The target is a BolA family transcriptional regulator from Pseudomonadota.

Target sequence: METSETSETSMVTPEDIKSWITEKLPCDYIELDGDGQHFQAVIVSPAFAGKNTIQQHRLVYDALGTRMHAQIHALSMKTYTPEDWAAR

Starting minibinder sequence: QMTVEDLLEKIAQRMQEAAKKNPPSEAAFSHFQEVVMDFDDETTSPELNRILEQVWDAIQEKKAEGPEEDYETIYREVLKILDRILKENQ

Here is the predicted structure of the unmutated complex.
């Protein structure tokens, strides 16, 4: 009996995105969820200190680089400094 | 010197210019977010920064609602967001 042809999945997983972010951004906590097309992140990083929400999100987009446009369809995020996270 | 209405009009103009580049629809939100980031870099007014964060949050919320892939549809939705924010701040 012939085995089924091997299929390669190119679907991005939450683990992929988490790994890509943490490679470049120091994170005290990071949580990624998603269904392969829409992803949601909670990201806590000391690098966010002194930055507004727009600037914090920019750091995440910079860490993802071209992946944000090529491999990730949609990513929403909530970003916190460690201080803001503790006070939530 | 710049009013909230002036800021929102300039954002809309820059977003229209970005739309004329005819980019892929998946990149549309990315282009509009870049416009907002550019204005955030240029302003030090707390009032205008608050407005920019409102625009940013609304764009993020619209992006999270699901795939609207047509650039023209996305552009029209962002313009509605800008108009709503203007009216809320009058």
């Amino acid at each position: 009996m012939e085995t089924s042809e091997t299929s390669e999945t190119s679907m991005v997983t939450p683990e992929d995105i988490k790994s890509w972010i943490t490679e470049k951004l120091p994170c005290d906590y990071i949580e990624l969820d998603g269904d392969g097309q829409h992803f949601q992140a909670v990201i806590v990083s000391p690098a966010f200190a002194g930055k507004n929400t727009i600037q914090q999100h920019r750091l995440v987009y910079d860490a993802l680089g071209t992946r944000m446009h090529a491999q990730i369809h949609a990513l929403s995020m909530k970003t916190y400094t460690p201080e803001d996270w503790a006070a939530r | 010197q710049m009013t909230v209405e002036d800021l929102l009009e300039k954002i809309a103009q820059r977003m229209q210019e970005a739309a004329k580049k005819n980019p892929p629809s998946e990149a549309a939100f990315s282009h509009f977010q870049e416009v907002v980031m550019d204005f955030d870099d240029e302003t030090t007014s707390p009032e205008l920064n608050r407005i920019l964060e409102q625009v940013w949050d609304a764009i993020q919320e619209k992006k999270a609602e699901g795939p609207e892939e047509d650039y023209e549809t996305i552009y029209r939705e962002v313009l509605k967001i800008l108009d709503r924010i203007l009216k809320e701040n009058q």

All structures and binding outcomes here were predicted by computation, and none comes from an assay.

## Mutant 1

Changing binder methionine 37 to tyrosine, glutamate 53 to histidine and glycine 66 to arginine was expected to hurt greatly. Met37, in helix 2, had rested against target Arg58, and Glu53, in helix 3, against target Asn52 and Ile54. The mutant could not be placed reliably, so contacts offered no explanation.

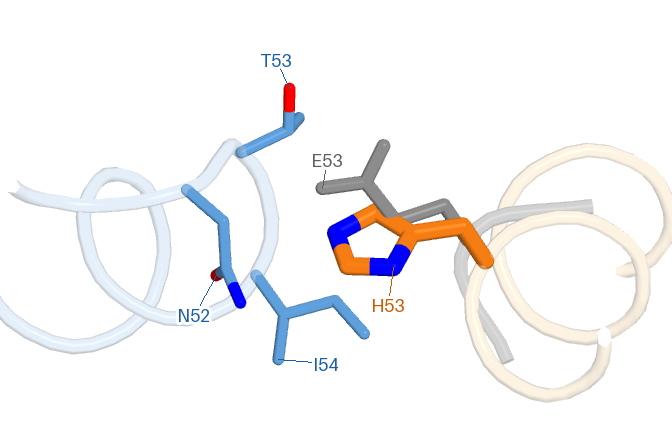
Glutamate 53 to histidine beside target Asn52, Thr53 and Ile54, with the old side chain gray, the new orange and the target blue. The close-ups each come from a single predicted structure, whose polar contacts are dashed; a bond that most other predictions lack is treated as absent in the text.

## Mutant 2

Serine 30 to tyrosine, aspartate 40 to serine and glutamine 60 to glutamate gave a large predicted gain. In helix 2, Tyr30 reached target Tyr61 and Met68, probably covering nonpolar surface that serine could not, while Ser40 gave up a hydrogen bond to target Asn52. In helix 3, Glu60 turned glancing contacts into packing against target His57 and a hydrogen bond to the Met77 backbone. This mutant became the parent.

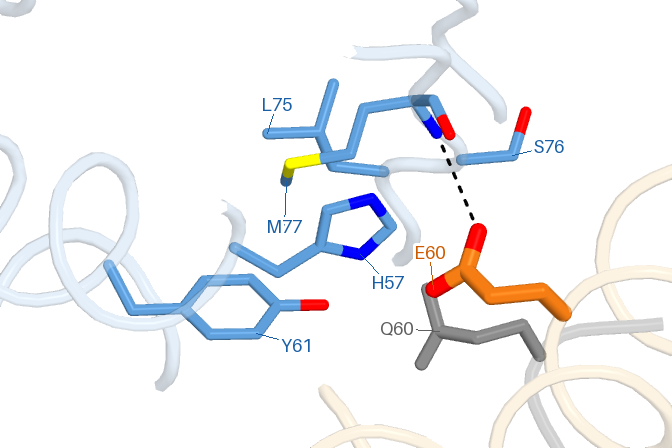
Glutamine 60 to glutamate near target His57, Tyr61 and Met77.

## Mutant 3

Glutamate 53 to phenylalanine with alanine 64 to asparagine, both in helix 3, was expected to reduce affinity. The ring still touched target Asn52 and Ile54 but could not hydrogen-bond to Asn52. Asn64 bonded to target Ser76, apparently too little compensation, as the binder's loop also lost its bonds to target His73.

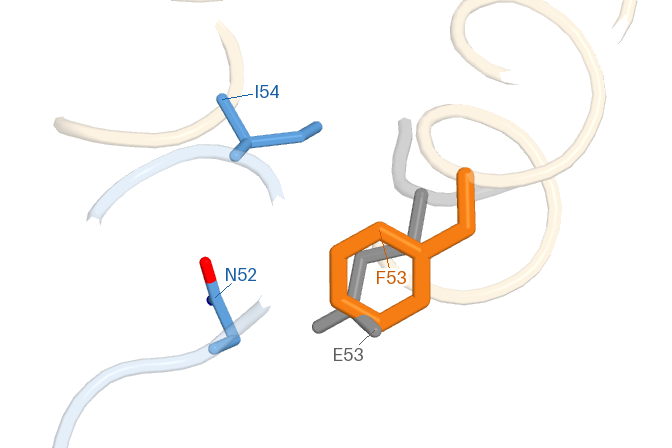
Glutamate 53 to phenylalanine near target Asn52 and Ile54.

## Mutant 4

With tyrosine 30 to phenylalanine, aspartate 41 to glutamate and glutamate 60 to valine, the design was far inferior by the score. Phe30 preserved the aromatic packing, but the binder shifted, Val60 left the target, and helix 2 position 41 lost its salt bridge to target Arg58.

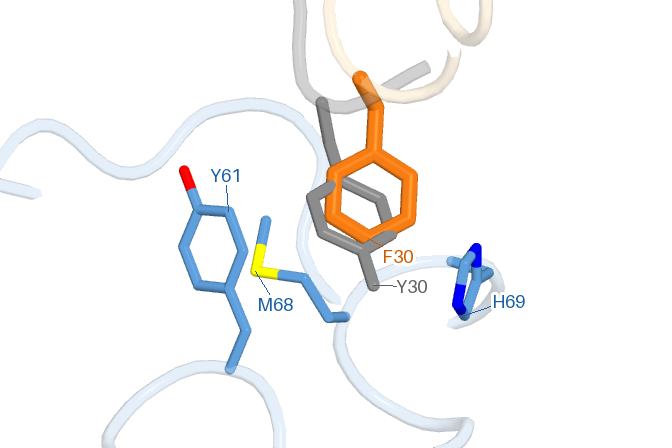
Tyrosine 30 to phenylalanine near target Tyr61, Met68 and His69.

## Mutant 5

Glutamate 26 to tryptophan, serine 40 to methionine and glutamate 60 to valine produced a large predicted loss. In the loop, Trp26 traded a hydrogen bond to target His73 for packing around it, and Met40 stayed on target Ile54. Val60, short and nonpolar, again made no lasting contact.

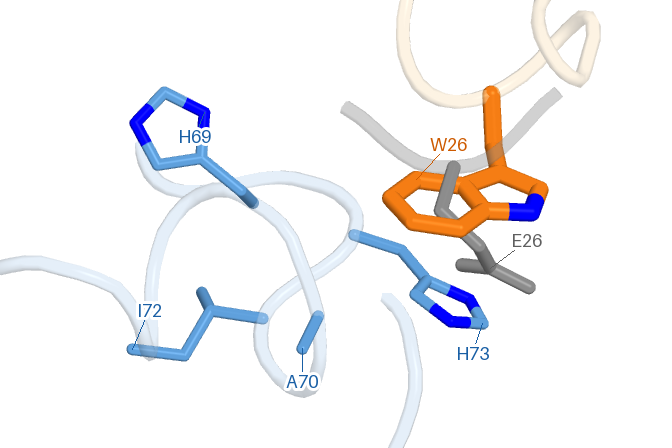
Glutamate 26 to tryptophan near target His69, Ala70 and His73.

## Mutant 6

The mutant carrying aspartate 41 to glutamine and lysine 63 to aspartate was expected to be a much weaker binder. Gln41 reduced the salt bridge with target Arg58 to a hydrogen bond. In helix 3, Lys63 had bonded to target Tyr61 and the Leu75 backbone; aspartate, lacking a donor group, kept neither.

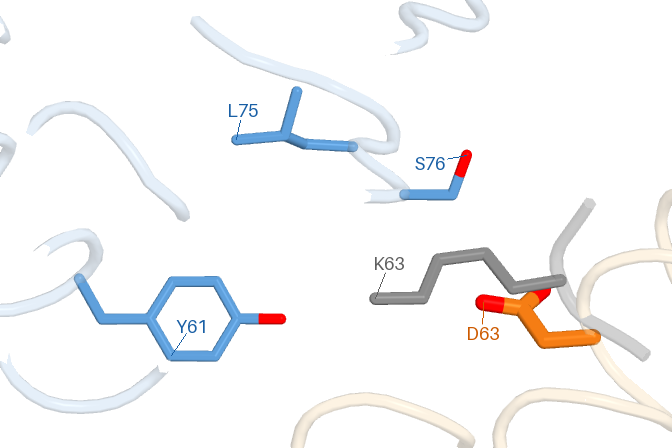
Lysine 63 to aspartate near target Tyr61, Leu75 and Ser76.

## Mutant 7

Serine 25 to tyrosine and glutamate 26 to leucine left predicted affinity about level, and the parent was retained. Loop position 25 stayed off the target. Leu26 packed against target Ala70 and His73, suggesting that the glutamate's hydrogen bond was replaceable.

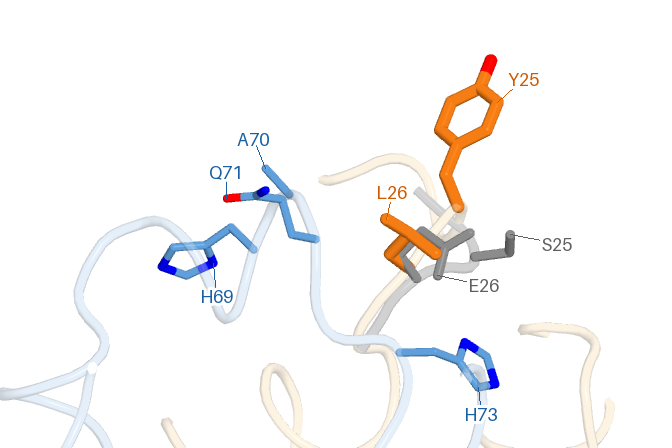
Serine 25 to tyrosine and glutamate 26 to leucine, with target Ala70 and His73.

## Mutant 8

Serine 40 to tryptophan, glutamate 53 to aspartate and lysine 63 to arginine were together expected to hurt badly. Trp40 spread over target Asn52, Ile54 and Gln55. Asp53 and Arg63 held their bonds to target Asn52 and Leu75, respectively, but lost their packing, and the bond from position 63 to target Tyr61 disappeared. Conserving charge was evidently insufficient.

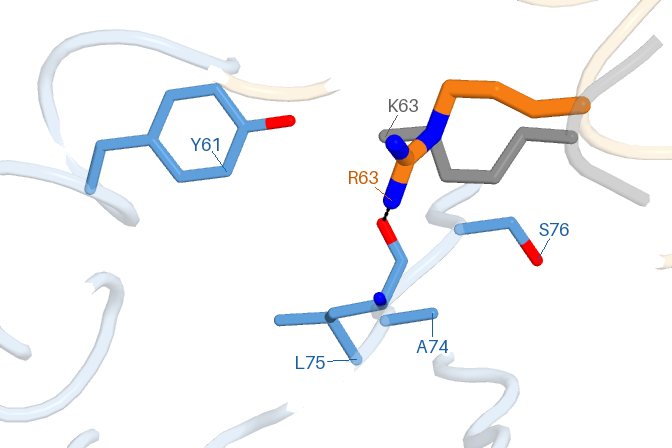
Lysine 63 to arginine near target Tyr61, Leu75 and Ser76.

## Mutant 9

Combining serine 40 to threonine with glutamate 60 to isoleucine brought a large predicted loss. Thr40 sat against target Ile54 as before. Ile60 only grazed target His57 and could not bond to the Met77 backbone, making it the likelier cause.

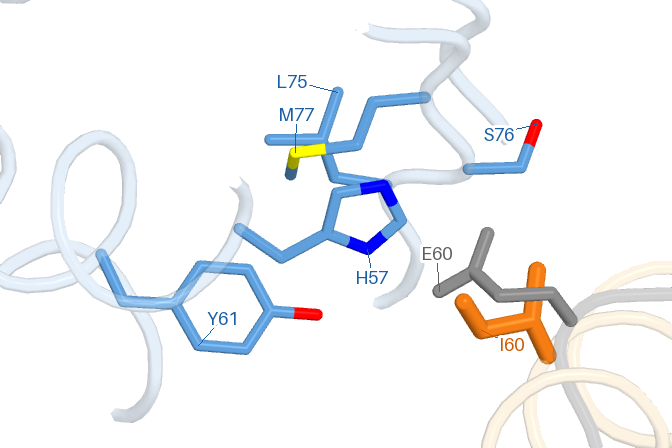
Glutamate 60 to isoleucine near target His57 and Met77.

## Mutant 10

Alanine 27 to methionine, glutamate 53 to glutamine and glutamate 68 to aspartate made the design inferior by the score. Loop residue Met27 leaned on target His69, giving up the backbone bond to His73, and Gln53 moved from target Asn52 to Thr53. These changes seemed to outweigh a new bond from loop residue Asp68 to target His38.

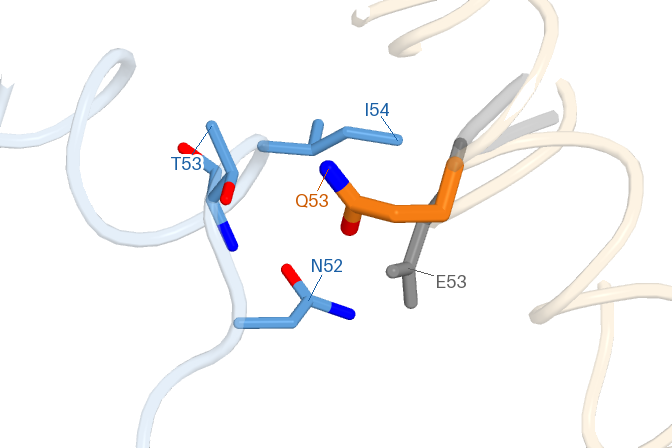
Glutamate 53 to glutamine near target Asn52, Thr53 and Ile54.

## Mutant 11

Alanine 27 to asparagine plus aspartate 41 to glutamate was expected to enhance affinity. Alanine had bonded to target His73 through its backbone alone, whereas Asn27, with its amide side chain, bonded to the backbone of target Met68, Ile72 and His73. This probably drove the gain, since Glu41 simply maintained the Arg58 salt bridge. Both mutations were carried forward.

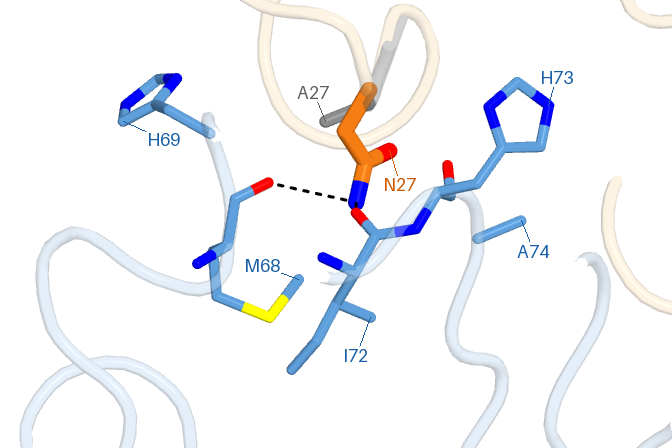
Alanine 27 to asparagine near target Met68, Ile72 and His73.

## Mutant 12

Aspartate 57 to glutamine, glutamate 60 to proline and glutamate 68 to aspartate were expected to reduce affinity sharply. None of the new residues held the target, and the binder shifted. Proline removed the bond to target Met77 and may have distorted helix 3.

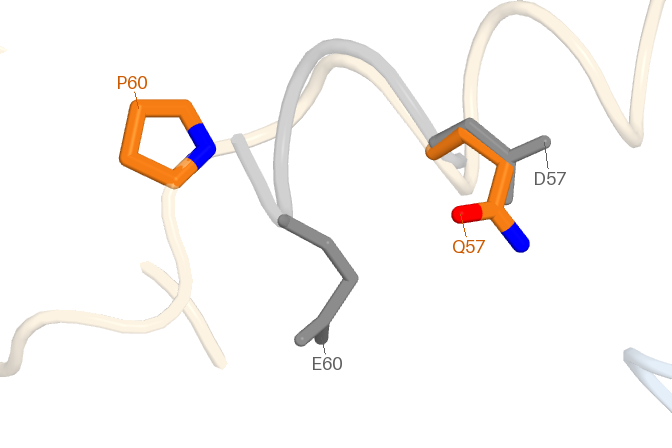
Glutamate 60 to proline and aspartate 57 to glutamine, with the old binder overlaid on the new pose and no target residue near enough to draw.

## Mutant 13

Tyrosine 30 to leucine, tryptophan 56 to serine and glutamate 60 to serine led to a large predicted loss. Leu30 no longer reached target Tyr61. In helix 3, Trp56 had covered target Ile54, His57 and Tyr61, but serine merely brushed Ile54. Ser60 lost the Met77 bond, and the binder moved, perhaps for lack of bulk.

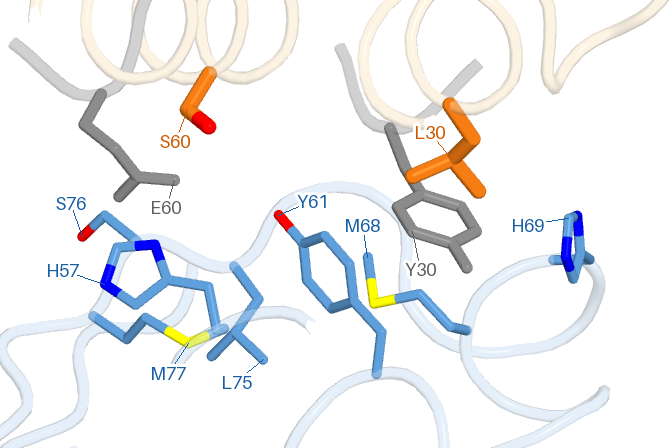
Tyrosine 30 to leucine and glutamate 60 to serine near target Tyr61, Met68 and Met77.

## Mutant 14

Tryptophan 56 to tyrosine, lysine 63 to asparagine and glutamate 68 to aspartate were jointly expected to help. Tyr56 kept the hydrogen bond to target His57 and packed against Thr53, Ile54 and His57. Asn63 still bonded to the target Leu75 backbone, so a positive charge appeared unnecessary, and Asp68 made no lasting contact. The contacts did not clearly explain the gain. This became the new parent.

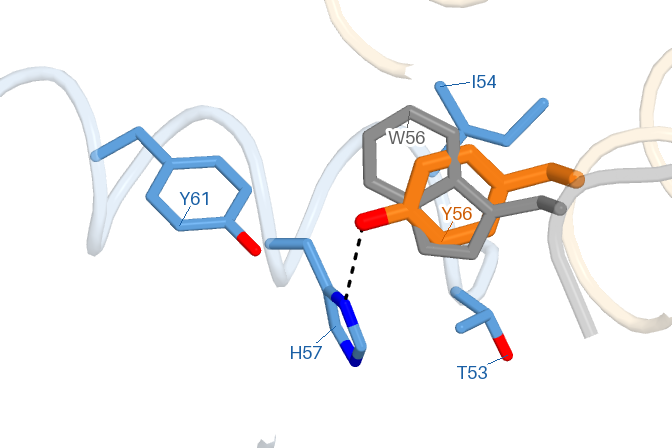
Tryptophan 56 to tyrosine near target Thr53, Ile54 and His57.

## Mutant 15

With aspartate 38 to glutamate, serine 40 to asparagine and glutamate 53 to tyrosine, the mutant was expected to be a far weaker binder. Asn40 stayed against target Ile54, and Tyr53 still bonded to target Asn52. The clearest casualty was the salt bridge from Asp38, in helix 2, to target Arg58, which the longer glutamate did not reproduce.

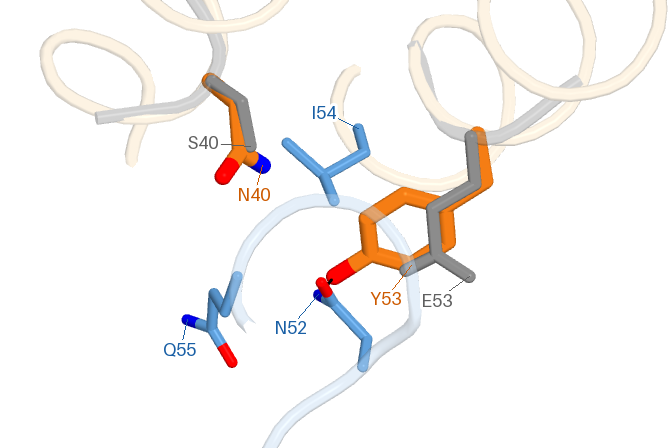
Glutamate 53 to tyrosine and serine 40 to asparagine near target Asn52 and Ile54.

## Mutant 16

Asparagine 27 to serine, aspartate 57 to glutamate and glutamate 60 to glutamine scored as far inferior. Ser27, probably too short, lost the bonds to target Met68 and Ile72. Gln60 kept the Met77 bond but left target His57, Glu57 was out of contact, and binder Asn63 released target Leu75.

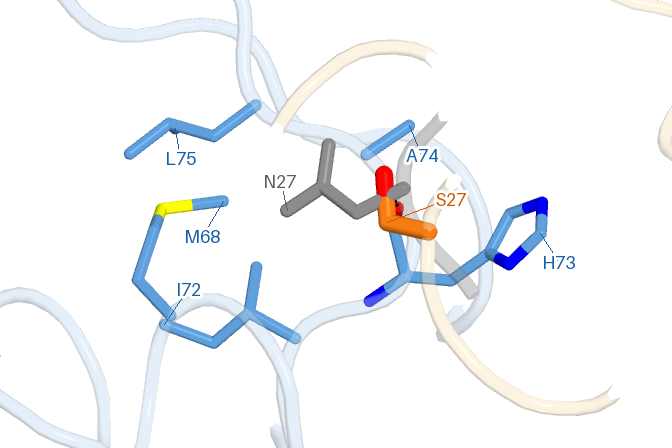
Asparagine 27 to serine near target Met68, Ile72 and His73.

## Mutant 17

Glutamate 26 to serine, methionine 37 to tyrosine and glutamate 60 to asparagine gave a predicted loss. Ser26 let go of target His73, Tyr37 of Tyr61 and Asn60 of His57, although the Met77 bond survived. The salt bridges to target Arg58 also vanished, possibly disturbed by the neighboring ring.

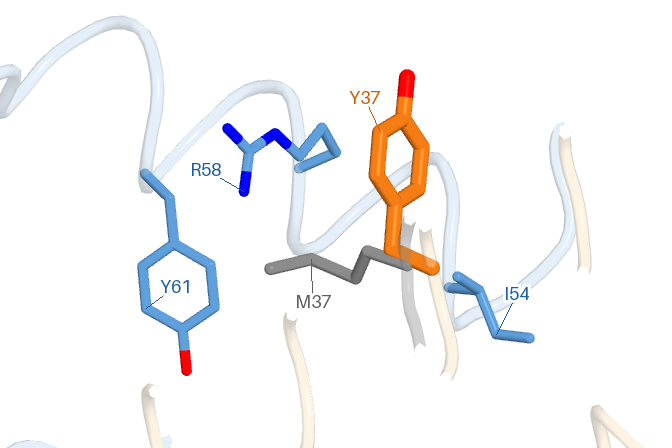
Methionine 37 to tyrosine near target Ile54, Arg58 and Tyr61.

## Mutant 18

Tyrosine 30 to glutamate, methionine 37 to threonine and glutamate 41 to glutamine were expected to hurt severely. Glu30 placed a charge against target Tyr61 and Met68, and the shorter Thr37 reached only target Ile54. Neither Gln41 nor Asp38 formed a salt bridge with target Arg58.

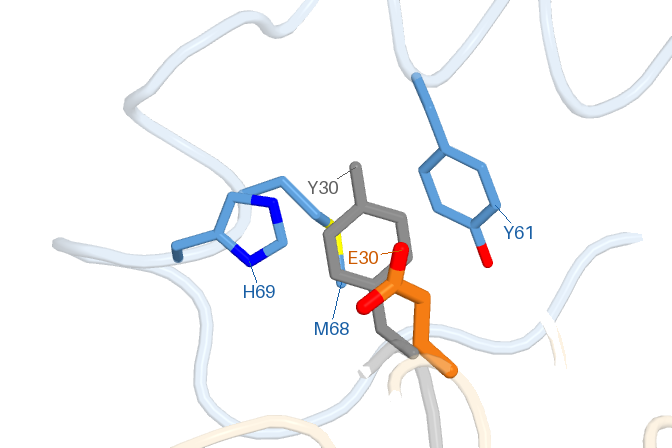
Tyrosine 30 to glutamate near target Tyr61, Met68 and His69.

## Final design and target preferences

Mutant 14, which included the mutations of mutants 2 and 11, was the best overall. It was far superior to the starting design by the score, with a confidently predicted interface.

Final sequence: QMTVEDLLEKIAQRMQEAAKKNPPSENAFYHFQEVVMDFSEETTSPELNRILEQVYDAIEEKNAEGPDEDYETIYREVLKILDRILKENQ

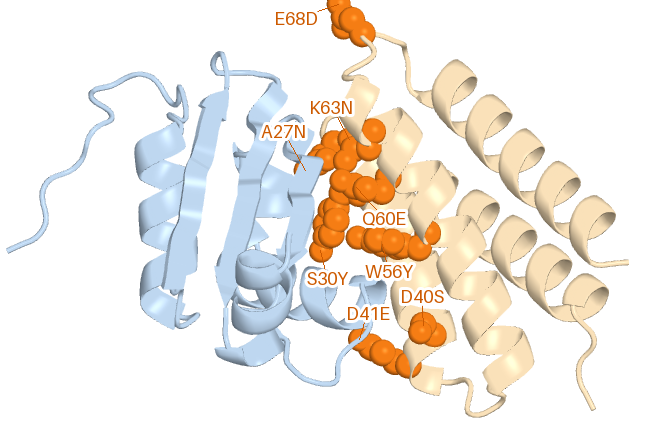
The final complex, with the target pale blue, the binder pale orange and side chains that differ from the start as orange spheres.

Because mutations were always combined, individual preferences remained inferences. The predictions favored large side chains over the target's helical surface: an aromatic at binder position 30 against Tyr61, Met68 and His69, methionine at 37 across Ile54, Arg58 and Tyr61, and tyrosine at 56 against His57. Around these they favored Asp38 and Glu41 paired with target Arg58, Glu53 bonded to target Asn52, and a small serine at 40. The target's exposed backbone was best met by binder Asn27 (at Met68, Ile72 and His73), Glu60 (at Met77) and Asn63 (at Leu75), while position 26 tolerated glutamate or leucine.

The predictions disfavored replacing Glu60, especially with a nonpolar residue or proline, neutralizing position 41, markedly shrinking 30, 37 or 56, and placing a ring at 37 or 53 or an acid at 63.